# Substitutions in a minibinder against a helix-turn-helix protein

The target is a helix-turn-helix domain-containing protein from Pseudomonadota.

Target sequence: VRNRRLVPREPCPAAGNSLDDAERAALLAALDGQRWHVSRVAEQLGISRNTLYRKLRRHGLVRGQA

Starting binder sequence: SSGSSEDNEILAAQIMDDIKALIKKIKALPGSGSAKVRKAIAKGKALINDGGPKDARFVMRLLDSIMDLMKVHSELKAEAAAS

Backbone model:
Amino acid sequence: VRNRRLVPREPCPAAGNSLDDAERAALLAALDGQRWHVSRVAEQLGISRNTLYRKLRRHGLVRGQA
Amino acid sequence: SSGSSEDNEILAAQIMDDIKALIKKIKALPGSGSAKVRKAIAKGKALINDGGPKDARFVMRLLDSIMDLMKVHSELKAEAAAS
């Protein structure tokens, strides 16, 4: 019983990254579904156009960049 | 296919329209002649008149500009409502 070997540590998820990734994915899905028409995306998400613009800038959501 | 370029053009056109409308609203408020507000308006107007490609970098500059305009607009509205 004195053979205390360390068990492998469970992977620690990156806090905050999962929530940001989920928001980014939801925004991308909404943009694609509405053909990138921001007024329709804002209505779909229940937020103002100004709030949507802030989220787009925060996540760097633009097309055509590698 | 270059659908990604088309998406950026759709987004850019909408942001440019919103910048134009927002500049109009800002100019209607007292205090809109300040150097800070004039600088934000000039930046937005320069982007609207830019003849360059509507690529991802251009869209990010438009987003930066409209966020600056939204901030100064909110500040001017708050000041007007407080008086």
């Amino acid at each position: 019983v004195r053979n205390r070997r360390l068990v492998p540590r469970e992977p620690c998820p990156a806090a905050g990254n999962s929530l940001d990734d989920a928001e980014r994915a939801a925004l991308l899905a909404a943009l694609d579904g509405q053909r990138w028409h921001v007024s329709r995306v804002a209505e779909q998400l229940g937020i103002s156009r100004n709030t949507l613009y802030r989220k787009l800038r925060r996540h760097g959501l633009v097309r055509g960049q590698a | 296919s270059s659908g990604s370029s088309e998406d950026n053009e759709i987004l850019a056109a909408q942001i440019m329209d919103d910048i134009k409308a927002l500049i109009k609203k800002i100019k209607a408020l007292p205090g809109s002649g300040s150097a800070k507000v004039r600088k934000a308006i000039a930046k937005g107007k320069a982007l609207i008149n830019d003849g360059g490609p509507k690529d991802a970098r251009f869209v990010m500059r438009l987003l930066d500009s409209i966020m600056d305009l939204m901030k100064v607009h909110s500040e001017l509205k708050a000041e007007a409502a407080a008086s």

All structures and binding effects here are computed estimates that only experiments could confirm.

## Round 1: Ile10Val/Met67Gln

Would Ile10Val/Met67Gln in the binder help or hurt the interaction? Hurt, by prediction, so the starting design remains the parent, the best design so far.

In the binder's first helix, Val10 keeps the contact with target His37 and adds Trp36. In the third helix, Met67 lay against target Arg54 and Arg57, whereas Gln67 hydrogen-bonds to Arg57 and the Tyr53 backbone but leaves Arg54. The new bonds may not repay the lost nonpolar packing, though either substitution could be responsible.

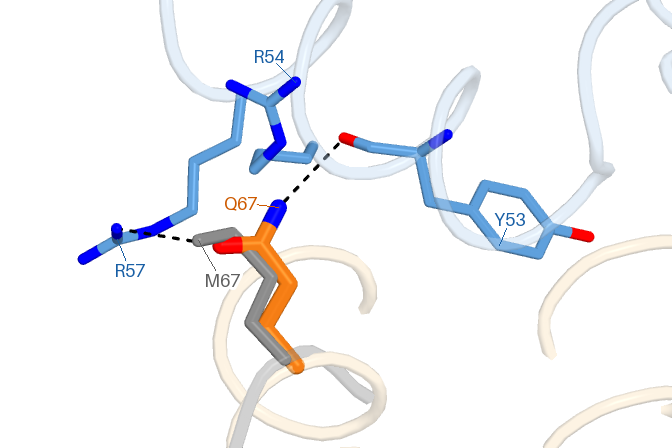
Met67Gln beside target Tyr53, Arg54 and Arg57, with the old side chain gray, the new one orange and target residues blue. These views use one predicted model apiece and draw its polar contacts as dashes; some don't hold up in repeat predictions, and the text doesn't count them.

## Round 2: Asp7Asn/Met67Val

Would the binder bind better or worse after Asp7Asn/Met67Val? Better, the prediction says, and both substitutions enter the parent.

Binder Asn7 stays against target Trp36 but gives up the aspartate's salt bridge to target Arg63. Binder Val67 touches target Arg54 and Arg57, as methionine did. A compact nonpolar group may suit the arginines' hydrocarbon stems, but the contacts do not clearly explain the gain.

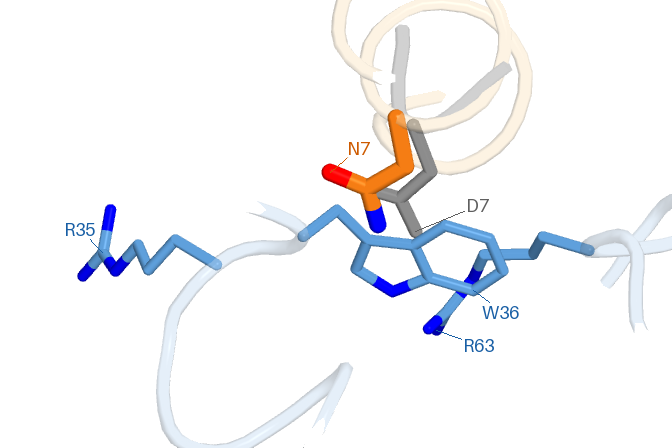
Asp7Asn beside target Arg35, Trp36 and Arg63.

## Round 3: Asn8Trp/Leu63Phe

Is complex formation favored or disfavored by Asn8Trp/Leu63Phe? Neither; predicted binding is about the same, and the parent stays.

Binder Asn8 only grazed target Val62 and Arg63, while Trp8 rests on target Trp36 and Leu61. In the third helix, Phe63 keeps the leucine's contacts with target Tyr53, Leu56 and Arg57 and adds Leu61. The larger rings seem to fit without offering a net benefit.

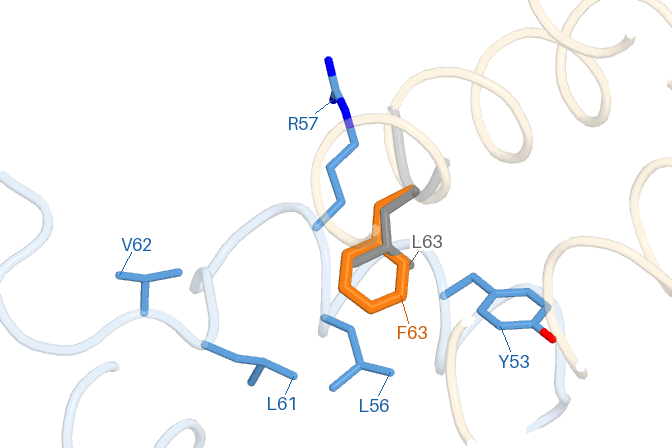
Leu63Phe among target Tyr53, Leu56, Arg57, Leu61 and Val62.

## Round 4: Asp64Ser/Met70His

If your budget covers only variants that improve binding, does Asp64Ser/Met70His qualify? It doesn't; computed binding is essentially flat.

Binder Ser64 loses the aspartate's salt bridge to target Arg57. Binder Met70 lay against target Asn50 and Arg54, and His70 keeps only Asn50, now with a hydrogen bond. A loss and a gain may cancel, or both may be minor.

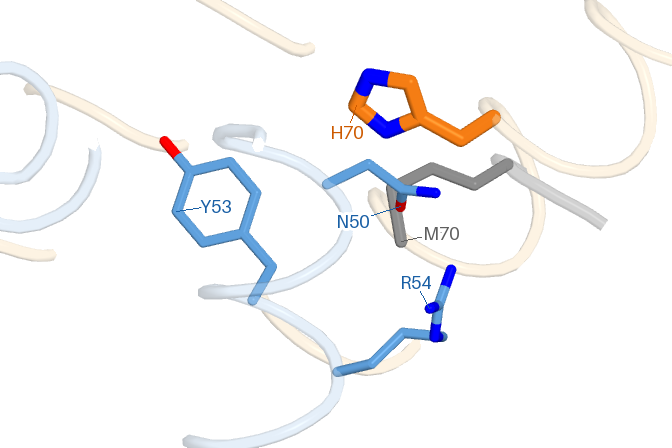
Met70His beside target Asn50, Tyr53 and Arg54.

## Round 5: Asp18Trp/Met70Asn

Could Asp18Trp/Met70Asn cost the binder some of its grip? Yes, the predicted grip loosens greatly, and the binder sits differently on the target.

Asp18, in the binder's first helix, formed a salt bridge with target Arg49 and a hydrogen bond with Tyr53. Trp18 instead lies on target Pro13, Ser18 and Leu19, while binder Asn70 leaves target Asn50 and Arg54 to brush Pro13 and Leu19. Replacing a small acid with a bulky ring probably removes an anchor.

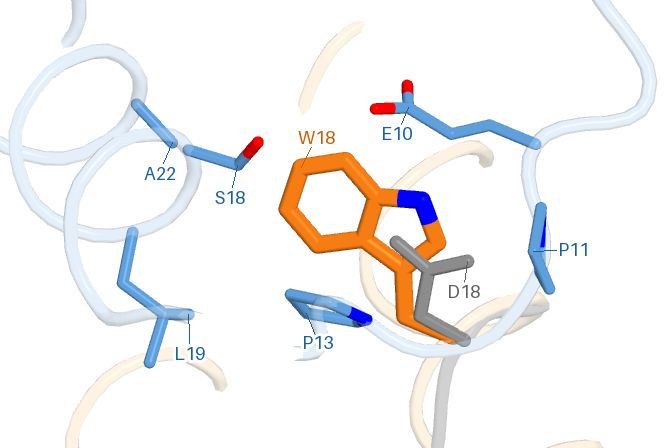
Asp18Trp near target Pro13, Ser18 and Leu19, with the old binder laid onto the new pose.

## Round 6: Ser4Ala/Met70Phe

How would you describe the impact of Ser4Ala/Met70Phe on binding? Negligible, according to the prediction, so neither is kept.

Binder position 4, in a loop, trades a faint contact with target Arg63 for one with Gln65. Binder Phe70 retains target Asn50 but exchanges Arg54 for Tyr53, and binder Val67 loses target Arg57. One nonpolar residue at position 70 appears about as useful as the other.

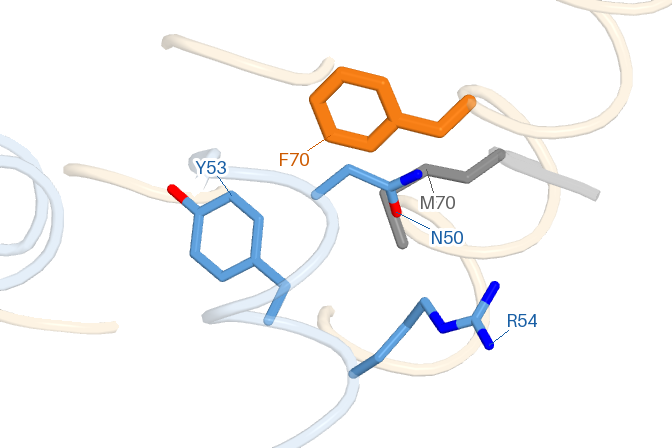
Met70Phe beside target Asn50, Tyr53 and Arg54.

## Round 7: Asn8His/Met70Asp

Would Asn8His/Met70Asp help or hurt the interaction? It is predicted to help, and the pair joins Asn7 and Val67 in the parent.

Where binder Met70 simply touched target Asn50 and Arg54, Asp70 hydrogen-bonds to the first and forms a salt bridge with the second. Binder position 8 remains marginal, skimming target Trp36 and Val62 instead of Val62 and Arg63. Matching an acid to this polar, positive patch is the likelier explanation, although it is not tested alone.

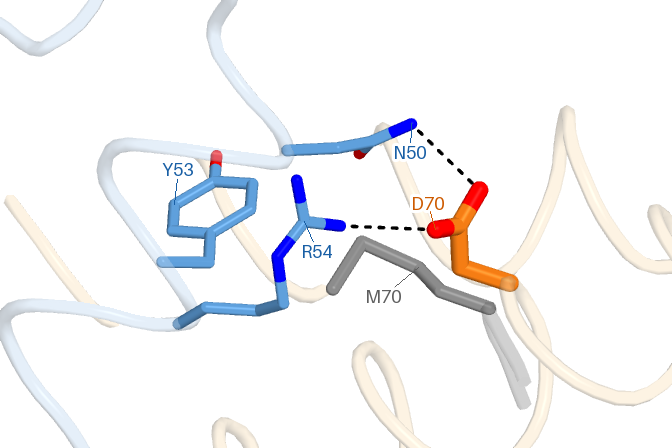
Met70Asp beside target Asn50, Tyr53 and Arg54.

## Round 8: Leu11Val/Ile66Val

Would binding be better or worse after Leu11Val/Ile66Val? Worse, as modelled, so the parent stands.

Binder Leu11 reached target Trp36 and Leu56; the shorter Val11 touches Trp36 and Val38. Binder Val66 still meets target Tyr53, as isoleucine did. Each substitution removes a carbon from a hydrophobic contact, which plausibly leaves the interface less well filled.

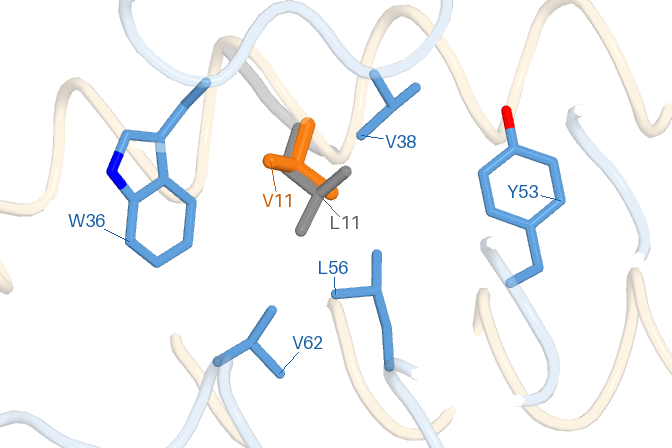
Leu11Val among target Trp36, Val38, Tyr53, Leu56 and Val62.

## Round 9: Gln14Asn/Asp18Tyr

Is complex formation favored or disfavored by Gln14Asn/Asp18Tyr? Strongly disfavored in the prediction, which finds no reliable bound arrangement.

In the parent, Gln14 hydrogen-bonds to the backbone of target Trp36 and Val38, and binder Asp18 engages target Arg49 and Tyr53. Asparagine may be too short to reach that backbone, and tyrosine lacks the charge for a salt bridge. Their separate effects are unknown.

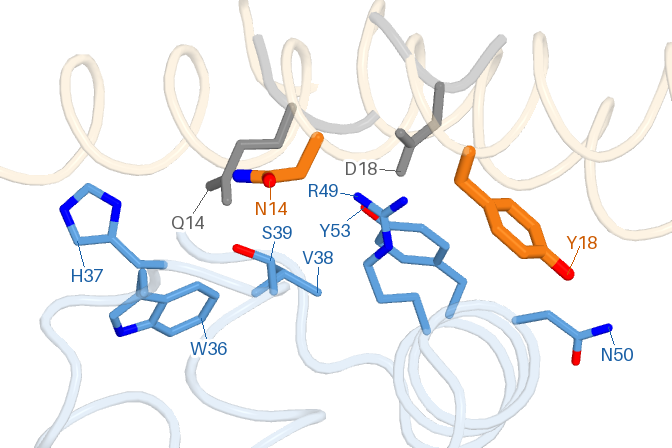
Gln14Asn/Asp18Tyr with target residues including Trp36, Val38, Arg49 and Tyr53.

## Round 10: Asn7Tyr/Met60Trp

With funds only for improved binders, should you order Asn7Tyr/Met60Trp? No; predicted binding goes down.

Binder Tyr7 adds target Arg35 to the existing Trp36 contact, and binder Glu6 gains a salt bridge to that arginine. Binder Trp60 covers target Arg57, Gly60 and Val62, as methionine did. Meanwhile, binder Ile10 slips from target Trp36 to His37, so the added bulk may disturb neighboring packing.

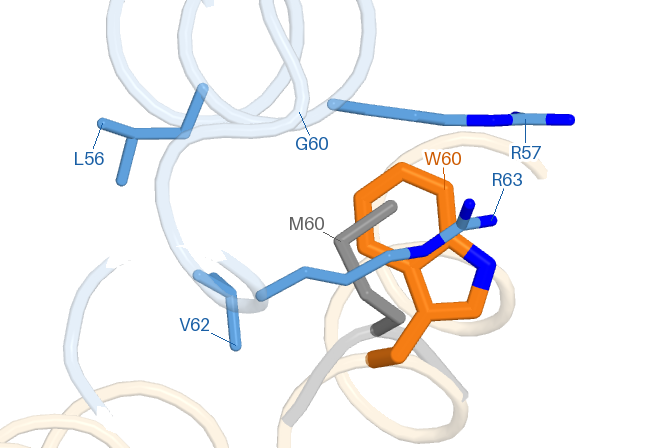
Met60Trp beside target Leu56, Arg57, Gly60, Val62 and Arg63.

## Round 11: Lys39Arg/Ser83Gln

Could Lys39Arg/Ser83Gln cost the binder some grip? No, the predicted grip tightens, and both substitutions are carried into the parent.

Binder position 39 lies in the second helix and stays positively charged, while position 83 ends the chain and stays polar. Neither has a lasting contact with the target before or after, so the contacts leave this gain unexplained.

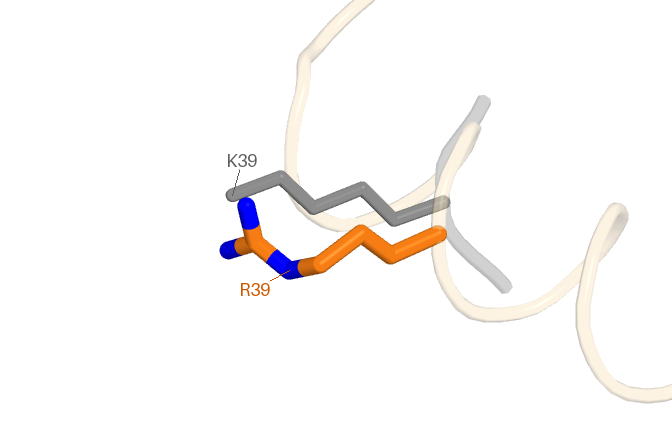
Lys39Arg, with no target residue close enough to draw.

## Round 12: Ser2Gln/Asp18Lys

What impact would you expect Ser2Gln/Asp18Lys to have on binding? A strongly negative one is predicted, and the binder can no longer be placed with confidence.

Binder Ser2, in a loop, had no stable target partner. Lys18 reverses the charge of the binder aspartate that held target Arg49 and Tyr53. Losing those bonds and facing the arginine with another positive charge is the likely trouble.

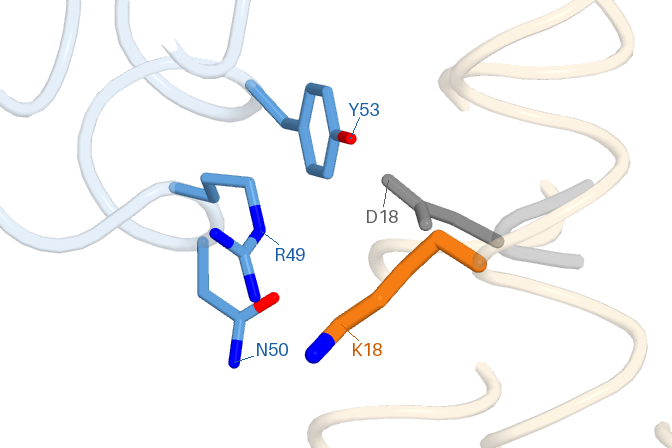
Asp18Lys with target Arg49, Asn50 and Tyr53.

## Round 13: Ser2Gln/Asn7Phe

Would Ser2Gln/Asn7Phe help or hurt? It is expected to hurt, and the parent is retained.

Binder position 2 still has no lasting contact. Binder Phe7 keeps target Trp36 and adds Arg35, but binder His8 and Ile10 both lose that tryptophan. As with tyrosine, a ring here seems to displace its neighbors. Since Ser2Gln is compatible with a bound arrangement here, Asp18Lys probably caused the previous round's collapse.

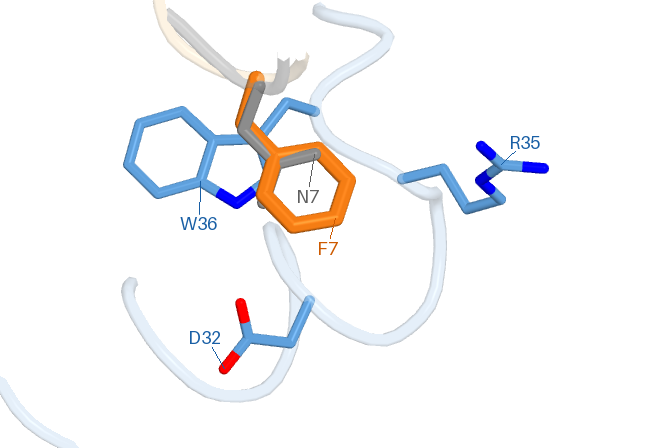
Asn7Phe beside target Asp32, Arg35 and Trp36.

## Round 14: Phe58Met/Lys71Asp

Would the binder bind better or worse after Phe58Met/Lys71Asp? Neither; predicted binding is similar, so the pair is set aside.

Both positions are in the binder's third helix, and neither had a steady target contact. Met58 still has none, while Asp71 forms a salt bridge with target Arg54. Binder Asp70 already pairs with that arginine, so a second acid may be redundant.

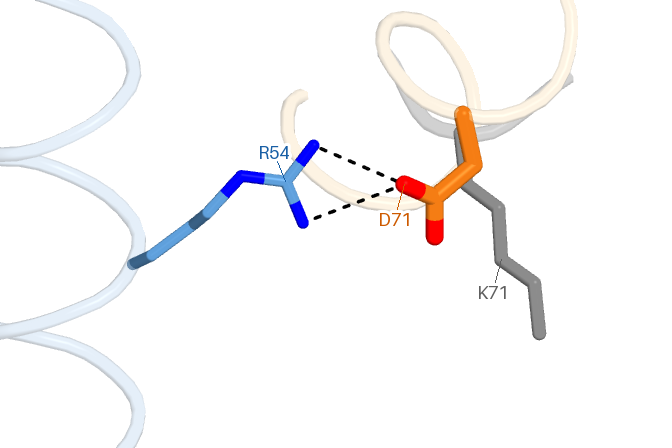
Lys71Asp beside target Arg54.

## Round 15: Ser4Glu/Gly44Ala

Does Ser4Glu/Gly44Ala favor or disfavor complex formation? Neither, as computed, and the parent is unchanged.

Binder Glu4 just reaches target Ala66, where serine had no regular partner, and binder position 44, in the second helix, stays out of contact. Binder Val59 shifts from target Leu61 to Val62, and binder Met60 also loses Leu61. These rearrangements appear to matter little overall.

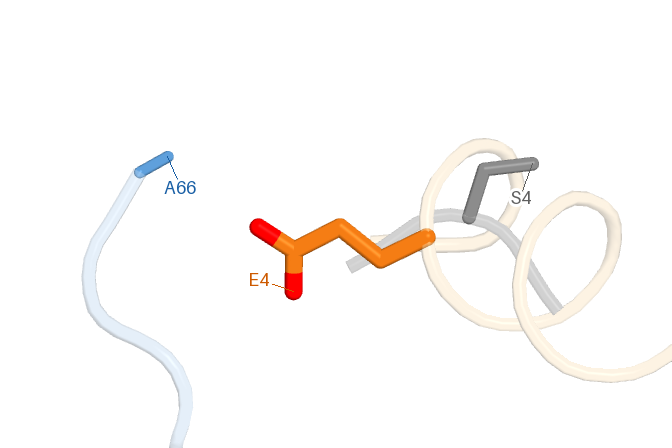
Ser4Glu near target Ala66.

## Round 16: Lys54Leu/Phe58Met

If only improvements earn a place in your budget, does Lys54Leu/Phe58Met qualify? It doesn't; modelled binding stays roughly level.

Neither binder position 54, in a loop, nor position 58 holds on to the target before or after. Removing a charge and an aromatic ring outside the interface seems to make little difference here.

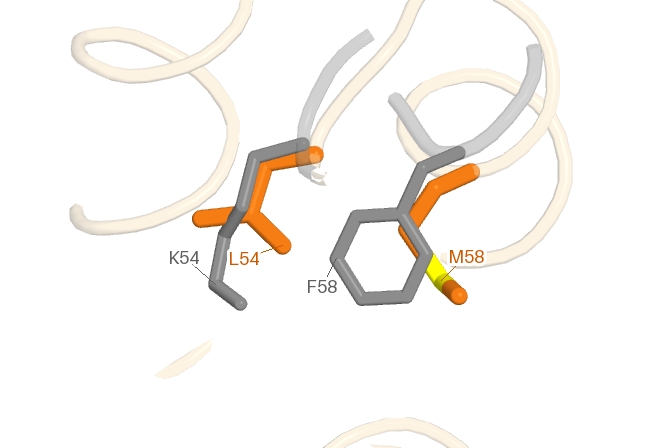
Lys54Leu/Phe58Met, with no target residue near enough to show.

## Round 17: Leu63Arg/Asp64Leu

Could Leu63Arg/Asp64Leu cost the binder some of its hold? Yes, a great deal by prediction, and the binder adopts a different orientation.

Binder Leu63 nestled among target Tyr53, Leu56 and Arg57, while binder Asp64 paired with that arginine. Now binder Arg63 forms a salt bridge with target Asp32 and leans on Trp36, and binder Leu64 scarcely reaches target Leu61. The original hydrophobic patch, edged with positive charge, probably cannot accommodate arginine.

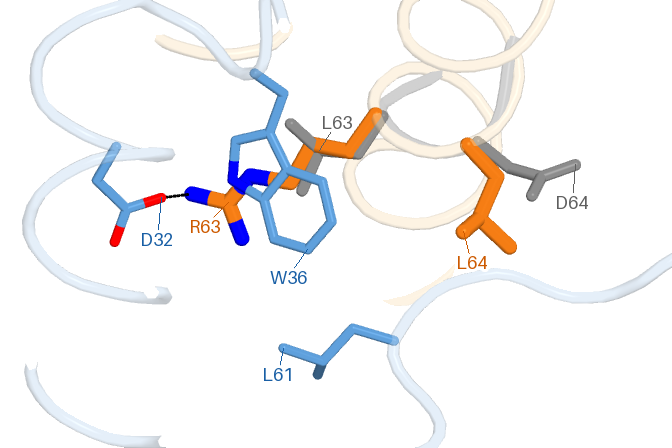
Leu63Arg/Asp64Leu near target Asp32, Trp36 and Leu61, with the old binder laid onto the new pose.

## Round 18: Asn7Met/Ile10Glu

How would you describe the impact of Asn7Met/Ile10Glu on binding? Strongly negative, the prediction suggests.

Binder Met7 keeps the contact with target Trp36, but binder Glu10 abandons that ring and only grazes target His37. Binder His8 also loses Trp36, and binder Met60 loses target Arg57. A charged group is probably a poor replacement for isoleucine beside the tryptophan, though Met7 may contribute.

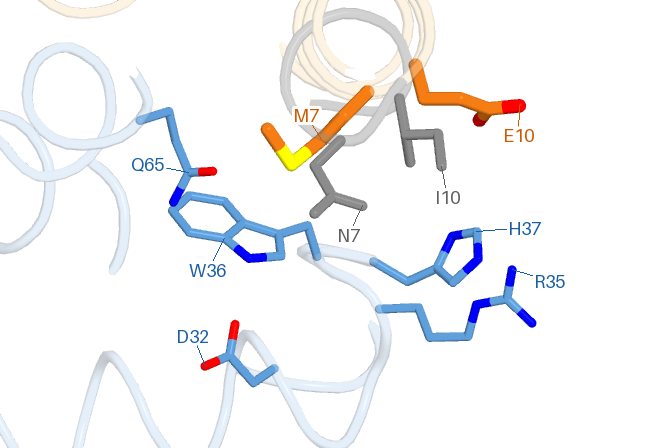
Asn7Met/Ile10Glu with target residues including Arg35, Trp36 and His37.

## Round 19: Ile15Glu/Leu63Glu

Would Ile15Glu/Leu63Glu help or hurt the interaction? It is predicted to hurt badly, leaving no dependable bound structure.

Binder Ile15 and Leu63 met target Tyr53 from separate helices, with the leucine also touching target Leu56 and Arg57. Burying carboxylates means stripping away their water, a cost that even nearby arginines apparently cannot repay.

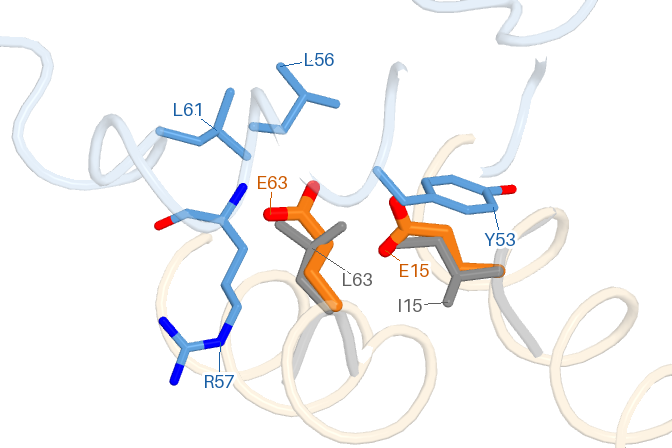
Ile15Glu/Leu63Glu laid onto the earlier design's pose, with target Tyr53, Leu56, Arg57 and Leu61.

## The resulting design

The best design overall is the parent from round 11, carrying Asp7Asn/Asn8His/Lys39Arg/Met67Val/Met70Asp/Ser83Gln. It is predicted to bind far better than the start, with a confidently modelled interface.

Final binder sequence: SSGSSENHEILAAQIMDDIKALIKKIKALPGSGSAKVRRAIAKGKALINDGGPKDARFVMRLLDSIVDLDKVHSELKAEAAAQ

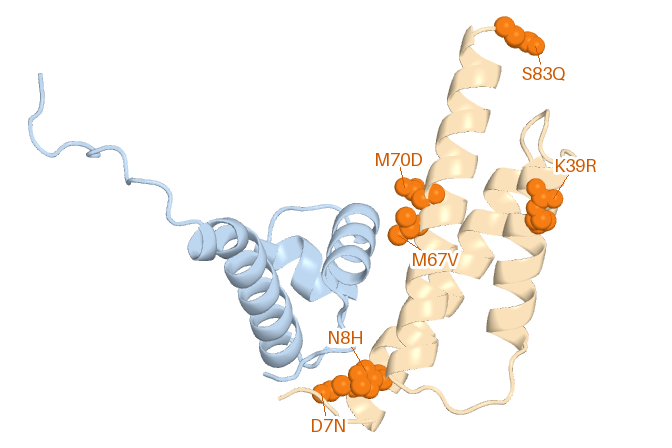
The whole final complex, with the target pale blue, the binder pale orange and side chains that differ from the start as orange spheres.

## What this target wants from a binder

The predictions favor an interface carried by the binder's first and third helices. Its hydrophobic center places binder Ile10 and Leu11 on target Trp36, and binder Ile15, Leu63 and Ile66 around target Tyr53. Binder Ala56, Val59 and Met60 cover the target loop from Gly60 to Val62, and binder Val67 lies against target Arg54 and Arg57.

Around this center, they favor matched polar groups: binder Gln14 on the backbone of target Trp36 and Val38, binder Asp18 on target Arg49 and Tyr53, and binder Asp70 on target Asn50 and Arg54. Every variant lacking Asp18 fares far worse, whereas binder Asp64 appears more replaceable.

Because substitutions come in pairs, advice on single positions remains an inference. The predictions argue against replacing binder Asp18, putting charges at binder positions 10, 15 or 63, shortening positions 11 and 66 together, or exchanging the small, neutral Asn7 for an aromatic residue.